The target was a bacterial tetrapyrrole biosynthesis glutamyl-tRNA reductase dimerisation domain-containing protein.

Target sequence: MSKLFFDQLLVLDEVEGEIKKIAKTREEKEELWGLVDEMVHHRVLGCVLDKLPRENHEEFLERFHAAPQDESLLDYLKEKIGDNIDELIRQEIGDLAFELLEDIRAEKK

Starting minibinder: HPTMKEKLIERFKREIVKQARKYVQGVSDEEGDEKARQILLRAEQISEEQGIALKEAYVIAFIEYLS

All structures and shifts in binding described here were computed, and none was measured.

## Round 1: F12W+Y23I

F12W+Y23I was predicted to bind more tightly than the start and became the incumbent. In binder helix 1, Trp12 kept the phenylalanine's contacts with target Glu38 and Met39 and traded His42 for Leu35. Ile23 still lay against target Leu49 but lost the tyrosine's backbone hydrogen bond to Arg54. The broader indole may have covered more nonpolar surface, though neither change was tested alone.

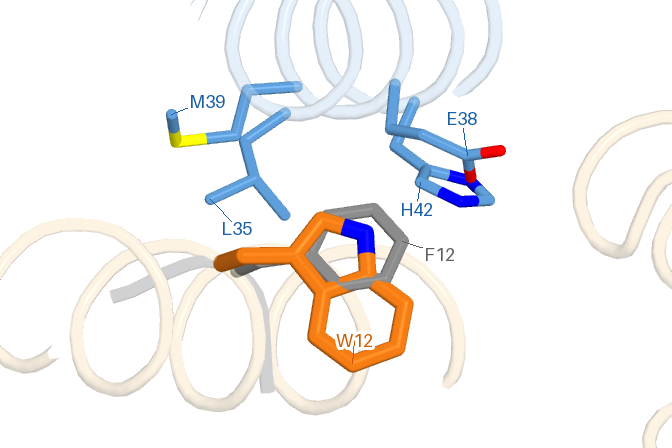
F12W beside target Leu35, Glu38, Met39 and His42, with the old side chain gray, the new one orange and target residues blue. Only one of the repeated predictions is pictured each time, with dashes for its possible hydrogen bonds; the text goes by what most predictions agree on, which may be fewer bonds.

## Round 2: Q19R+I63E

With Q19R+I63E, the design was predicted to bind far more weakly. Gln19 had rested against target His42 and Arg43, and Ile63, in helix 3, against target Leu61 and Glu62. The variant could not be placed reliably, so repulsion from target Arg43 and Glu62 is only a plausible explanation.

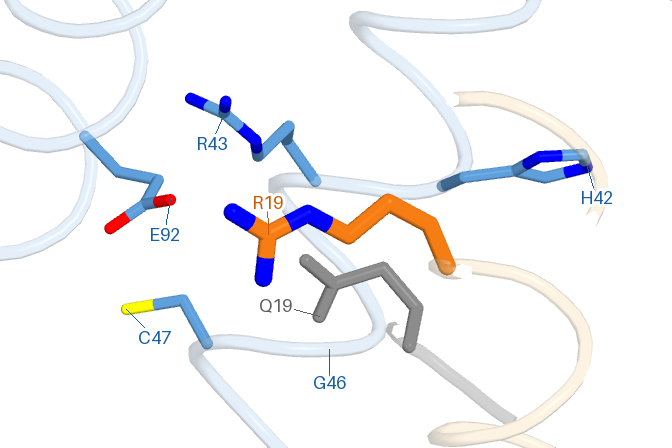
Q19R with target His42, Arg43 and Gly46.

## Round 3: S28K

S28K weakened predicted binding. Ser28, in a binder loop, had no consistent partner, and the lysine only grazed target Arg54. The binder shifted, and its Lys5 lost a salt bridge to target Glu31. The local contacts did not explain that movement.

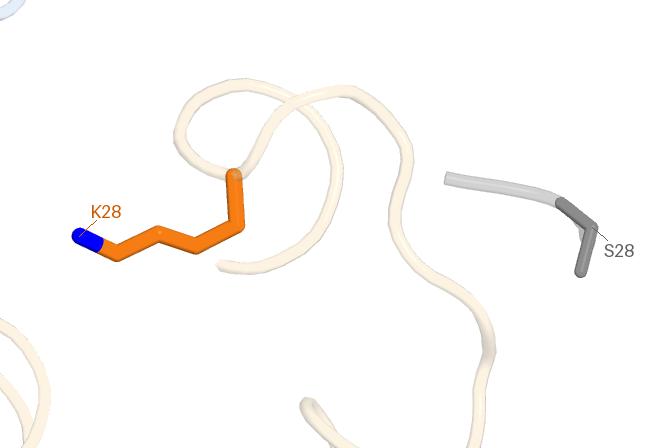
S28K, with the old binder superimposed on the new pose.

## Round 4: E56H+I63Y

The helix 3 pair E56H+I63Y was predicted to bind more weakly. His56 gave up the glutamate's contact with target His65. Tyr63 kept target Leu61 and Glu62 and reached Glu58, which binder Leu66 no longer touched. The ring may simply have displaced a neighbour's packing.

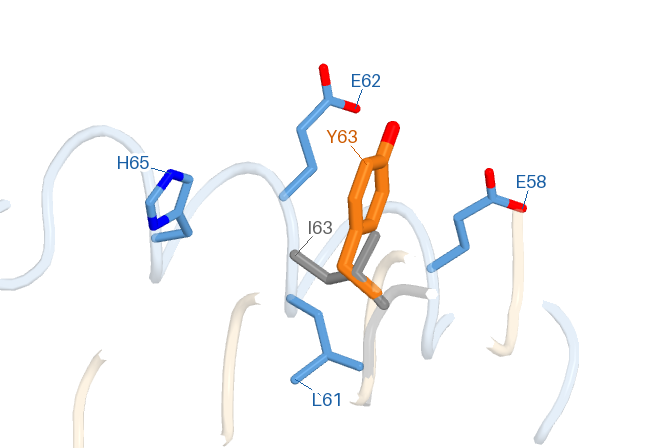
I63Y among target Glu58, Leu61, Glu62 and His65.

## Round 5: V59H+I60S

Predicted binding fell sharply with V59H+I60S. Val59 had nestled among target Leu61, Phe64 and His65, with binder Ile60 also on His65. The histidine retained only Phe64, and the serine scarcely reached His65. Together, the polar replacements probably left this largely hydrophobic patch poorly covered.

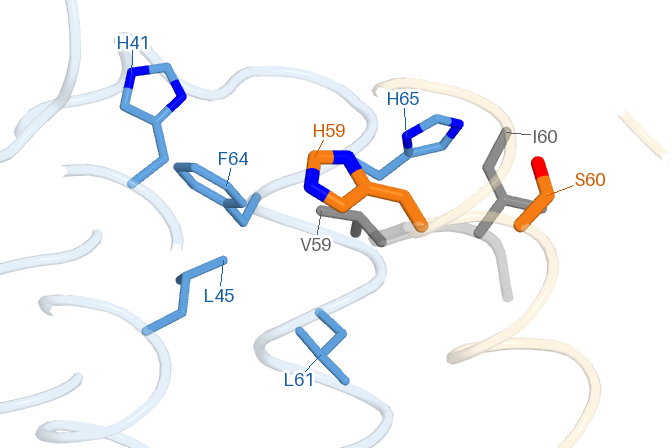
V59H+I60S facing target Leu61, Phe64 and His65.

## Round 6: K55F

K55F was predicted to bind far more tightly and was carried forward. Lys55, in helix 3, had formed a salt bridge with target Asp37 and leaned on Glu38 and His41. Phe55 instead settled among target Met1, His41, His42, Leu45 and Phe64. Filling this aromatic and aliphatic pocket was apparently worth much more than the ion pair.

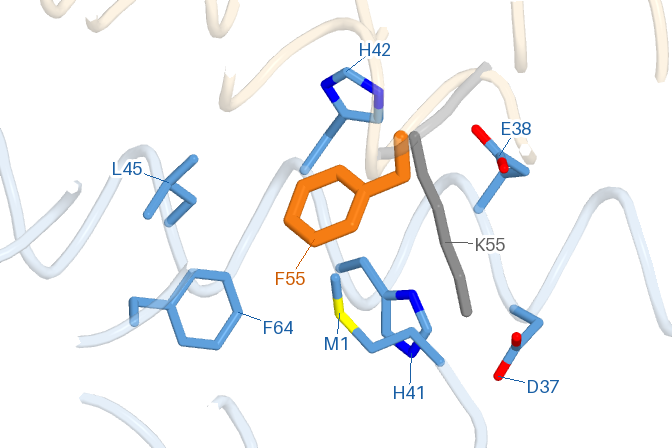
K55F with target Met1, Asp37, His41, His42, Leu45 and Phe64.

## Round 7: R11M+V59F

R11M+V59F was expected to bind much more weakly than the new incumbent. Methionine could not replace Arg11's salt bridges to target Glu99 and Asp103, and phenylalanine may have been too bulky where Val59 met target Phe64. No dependable model of the complex emerged to check either idea.

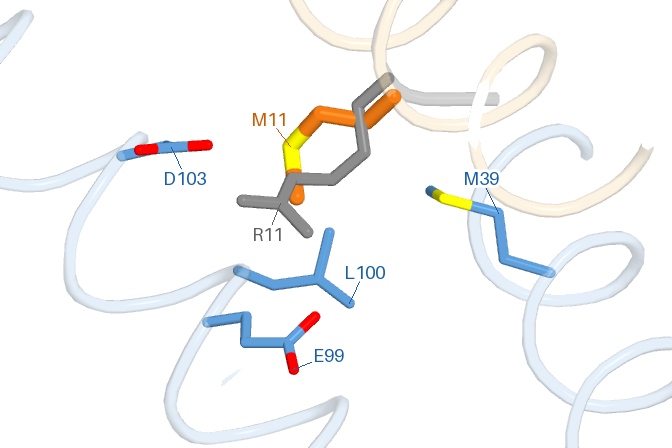
R11M near target Met39, Glu99, Leu100 and Asp103.

## Round 8: R11K+I23E

R11K+I23E left predicted binding about the same and was not kept. Lys11 held the salt bridge to target Glu99 but not to Asp103. Glu23 exchanged the isoleucine's packing against target Gly46 and Leu49 for a hydrogen bond to His57 and a backbone hydrogen bond to Arg54. These polar contacts may have offset the lost packing.

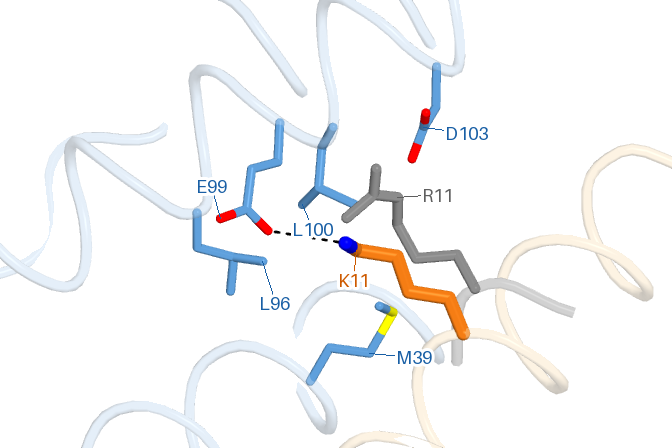
R11K beside target Met39, Glu99 and Asp103.

## Round 9: I9L+A53P

I9L+A53P made no appreciable difference to predicted binding, and the incumbent stayed. Leu9 covered target Leu35 as isoleucine had, while Pro53, in a binder loop, merely brushed target Glu38 where alanine had made no lasting contact.

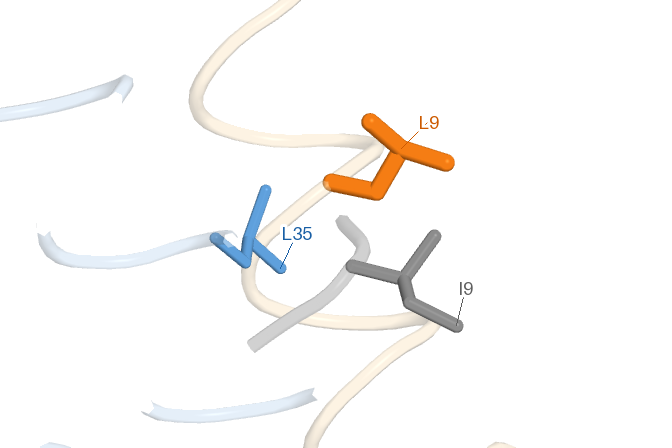
I9L against target Leu35.

## Round 10: R11K

On its own, R11K was predicted to bind about as tightly as the incumbent and was not adopted. Lysine preserved the packing against target Met39 and Leu100 and the salt bridge to Glu99. The lost bridge to Asp103 therefore seemed dispensable.

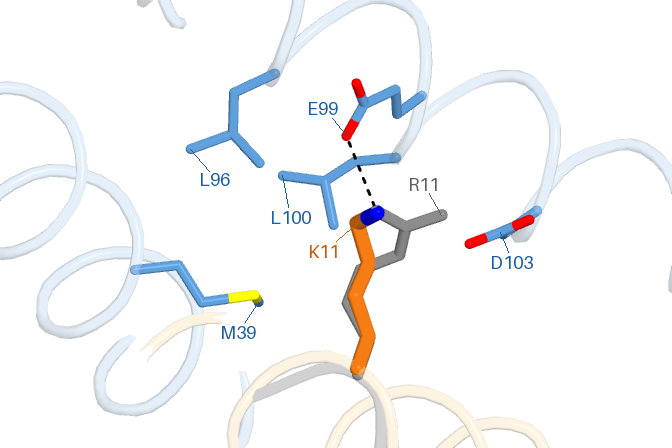
R11K with target Met39, Glu99, Leu100 and Asp103.

## Round 11: E56Q+S67Y

A large loss in predicted binding followed E56Q+S67Y. Gln56 no longer rested on target Met1, and Tyr67, at the binder's C-terminus, lost the serine's hydrogen bond to target Glu58. The whole binder moved, rearranging helix 1 contacts as well, and either change could have been responsible.

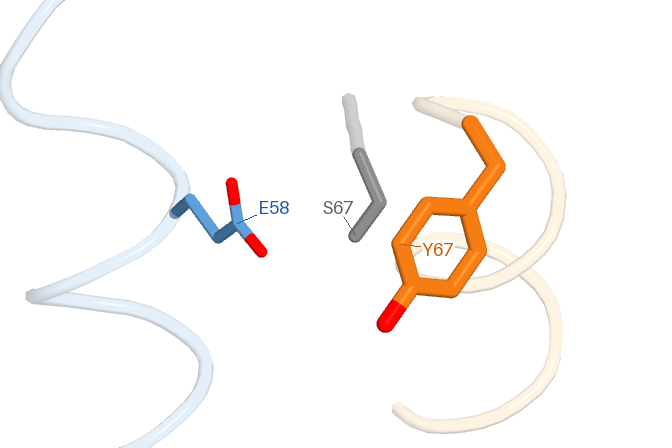
S67Y next to target Glu58.

## Round 12: I9S+R11Y

The I9S+R11Y variant was predicted to bind more weakly. Ser9 hardly reached target Leu35, which isoleucine had covered. Tyr11 stayed on target Met39 and hydrogen-bonded to Arg43 and Glu99, but the arginine's salt bridges were gone. Lost nonpolar contact and lost charge pairing could both have contributed.

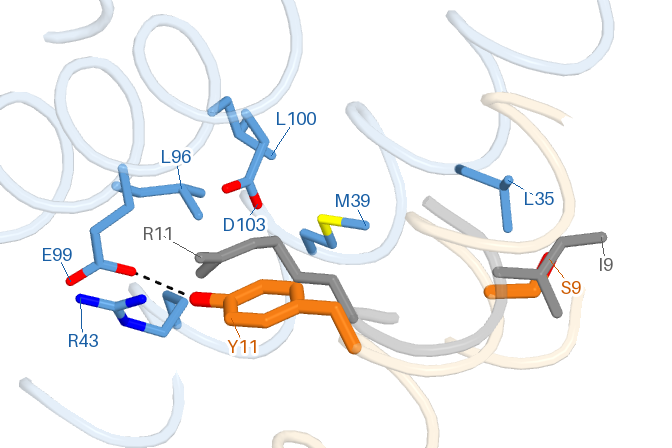
I9S+R11Y with target Leu35, Met39, Arg43 and Glu99.

## Round 13: L8H+Q19M

L8H+Q19M was modelled as binding far more weakly. Binder position 8 moved from target Leu32 to Met39 and Leu100, while binder Met19 kept target His42 and swapped Arg43 for Leu45. Burying a polar imidazole among nonpolar side chains may have been costly, though the methionine's share is unknown.

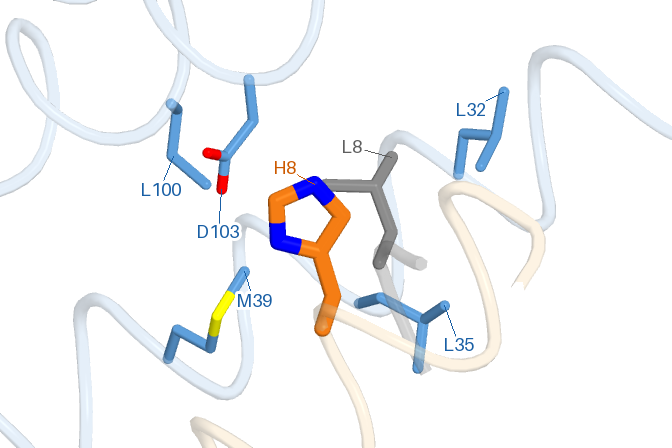
L8H among target Leu32, Leu35, Met39 and Leu100.

## Round 14: I9L

Predicted binding was essentially unchanged by I9L alone, so Ile9 remained. Both isomers lay against target Leu35, suggesting that this site was indifferent to where the side chain branched.

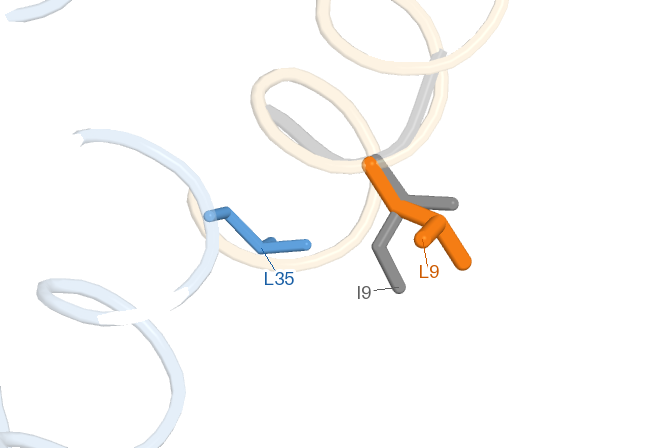
I9L beside target Leu35.

## Round 15: I23E+F62L

With I23E+F62L, the design was predicted to bind more tightly and replaced the incumbent. Glu23 again left target Gly46 and Leu49 to hydrogen-bond with Arg54 and His57, this time adding a salt bridge to Arg54. Leu62, in helix 3, touched target Leu61 as phenylalanine had. Since I23E had been neutral alongside R11K, the smaller Leu62 may have helped the binder settle, but F62L was never isolated.

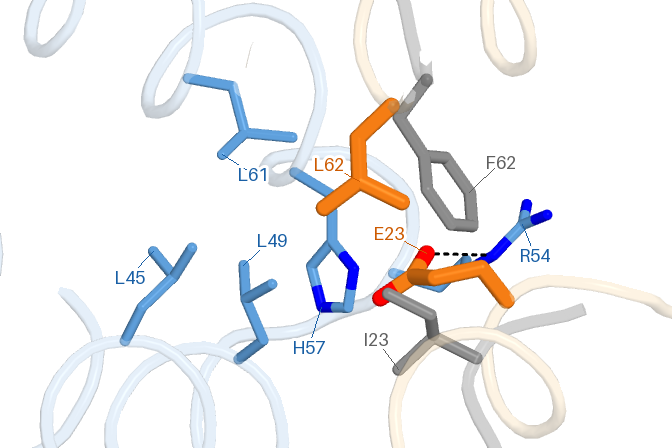
I23E+F62L with target Leu49, Arg54, His57 and Leu61, the old binder superimposed on the new pose.

## Round 16: E15W+E56D

E15W+E56D lowered predicted affinity. Trp15, in helix 1, lay against target His42 and Arg43 but sacrificed the glutamate's salt bridge to Arg43. The shorter Asp56 lost hold of target Met1. The added packing apparently could not make up for these losses.

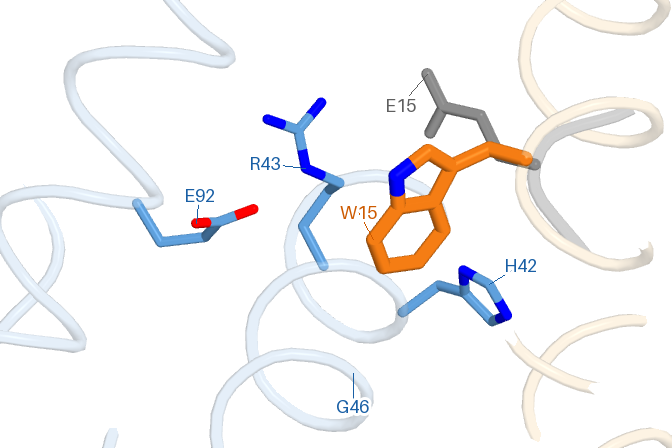
E15W near target His42 and Arg43.

## Round 17: R11K+W12L

R11K+W12L came out level with the incumbent in predicted binding and was set aside. Lys11 once more paired with target Glu99 but not Asp103. Leu12 lost target Leu35 yet kept Glu38, Met39 and His42, so an aromatic ring seemed unnecessary in this setting.

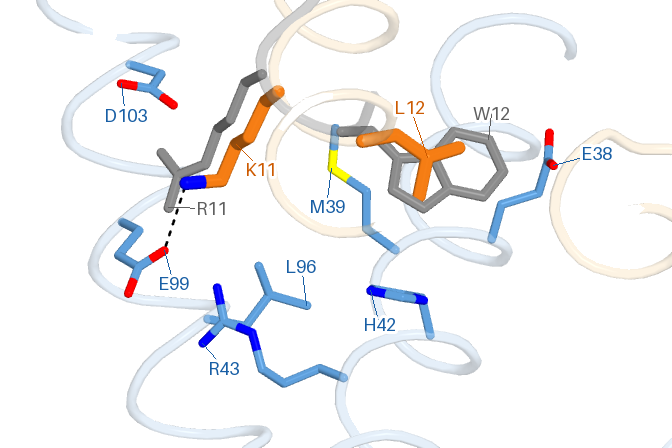
R11K+W12L with target Glu38, Met39, His42 and Glu99.

## Round 18: L8F+E15L

L8F+E15L was predicted to bind more weakly. Phe8 extended the leucine's contacts with target Leu35 and Met39 to Leu32, Val36, Leu100 and Ile104, whereas binder Leu15 lost the salt bridge to target Arg43. That loss, shared with round 16, is a likely cause, although crowding by Phe8 cannot be excluded.

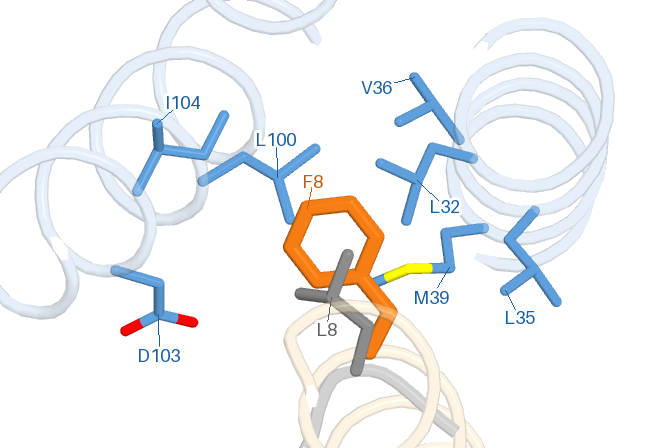
L8F among target Leu32, Leu35, Val36, Met39, Leu100 and Ile104.

## The resulting design

The best design overall carried F12W+Y23E+K55F+F62L and was predicted to bind far more tightly than the start, with a confidently modelled interface.

Final sequence: HPTMKEKLIERWKREIVKQARKEVQGVSDEEGDEKARQILLRAEQISEEQGIALFEAYVIALIEYLS

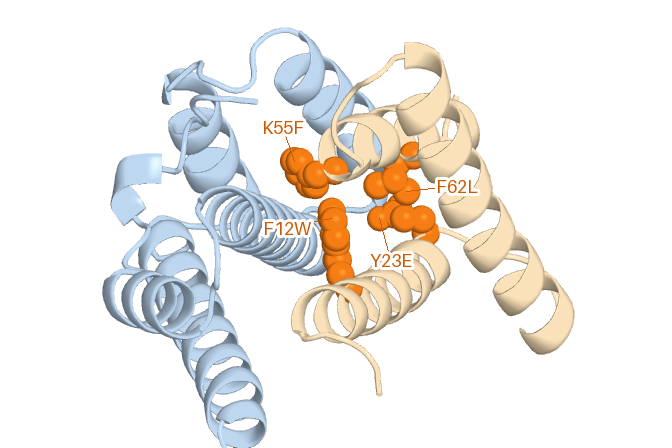
The final complex, with the target pale blue, the binder pale orange and side chains that differ from the start as orange spheres.

## What the target wants

Most clearly, the predictions favored phenylalanine over lysine at binder position 55, in the pocket lined by target His41, His42, Leu45 and Phe64. Further along helix 3, they favored aliphatic side chains at 59, 60, 62 and 63 over the target's Leu61, Phe64 and His65 patch.

On helix 1, they favored leucine at 8, isoleucine or leucine at 9, and tryptophan or leucine at 12, facing target Leu35 and Met39. Complementary charges flanked this packing: arginine or lysine at 11 for target Glu99, glutamate at 15 for target Arg43 and, in company with Leu62, glutamate at 23 for target Arg54.

The predictions argued against polar residues at 8, 9, 59, 60 and 63, larger rings at 8, 59 and 63, lysine at 28, removing the charge at 11 or 15, and replacing binder Gln19, Glu56 or Ser67. Most of these cautions came from paired changes, so they apply more firmly to the combinations than to any single position.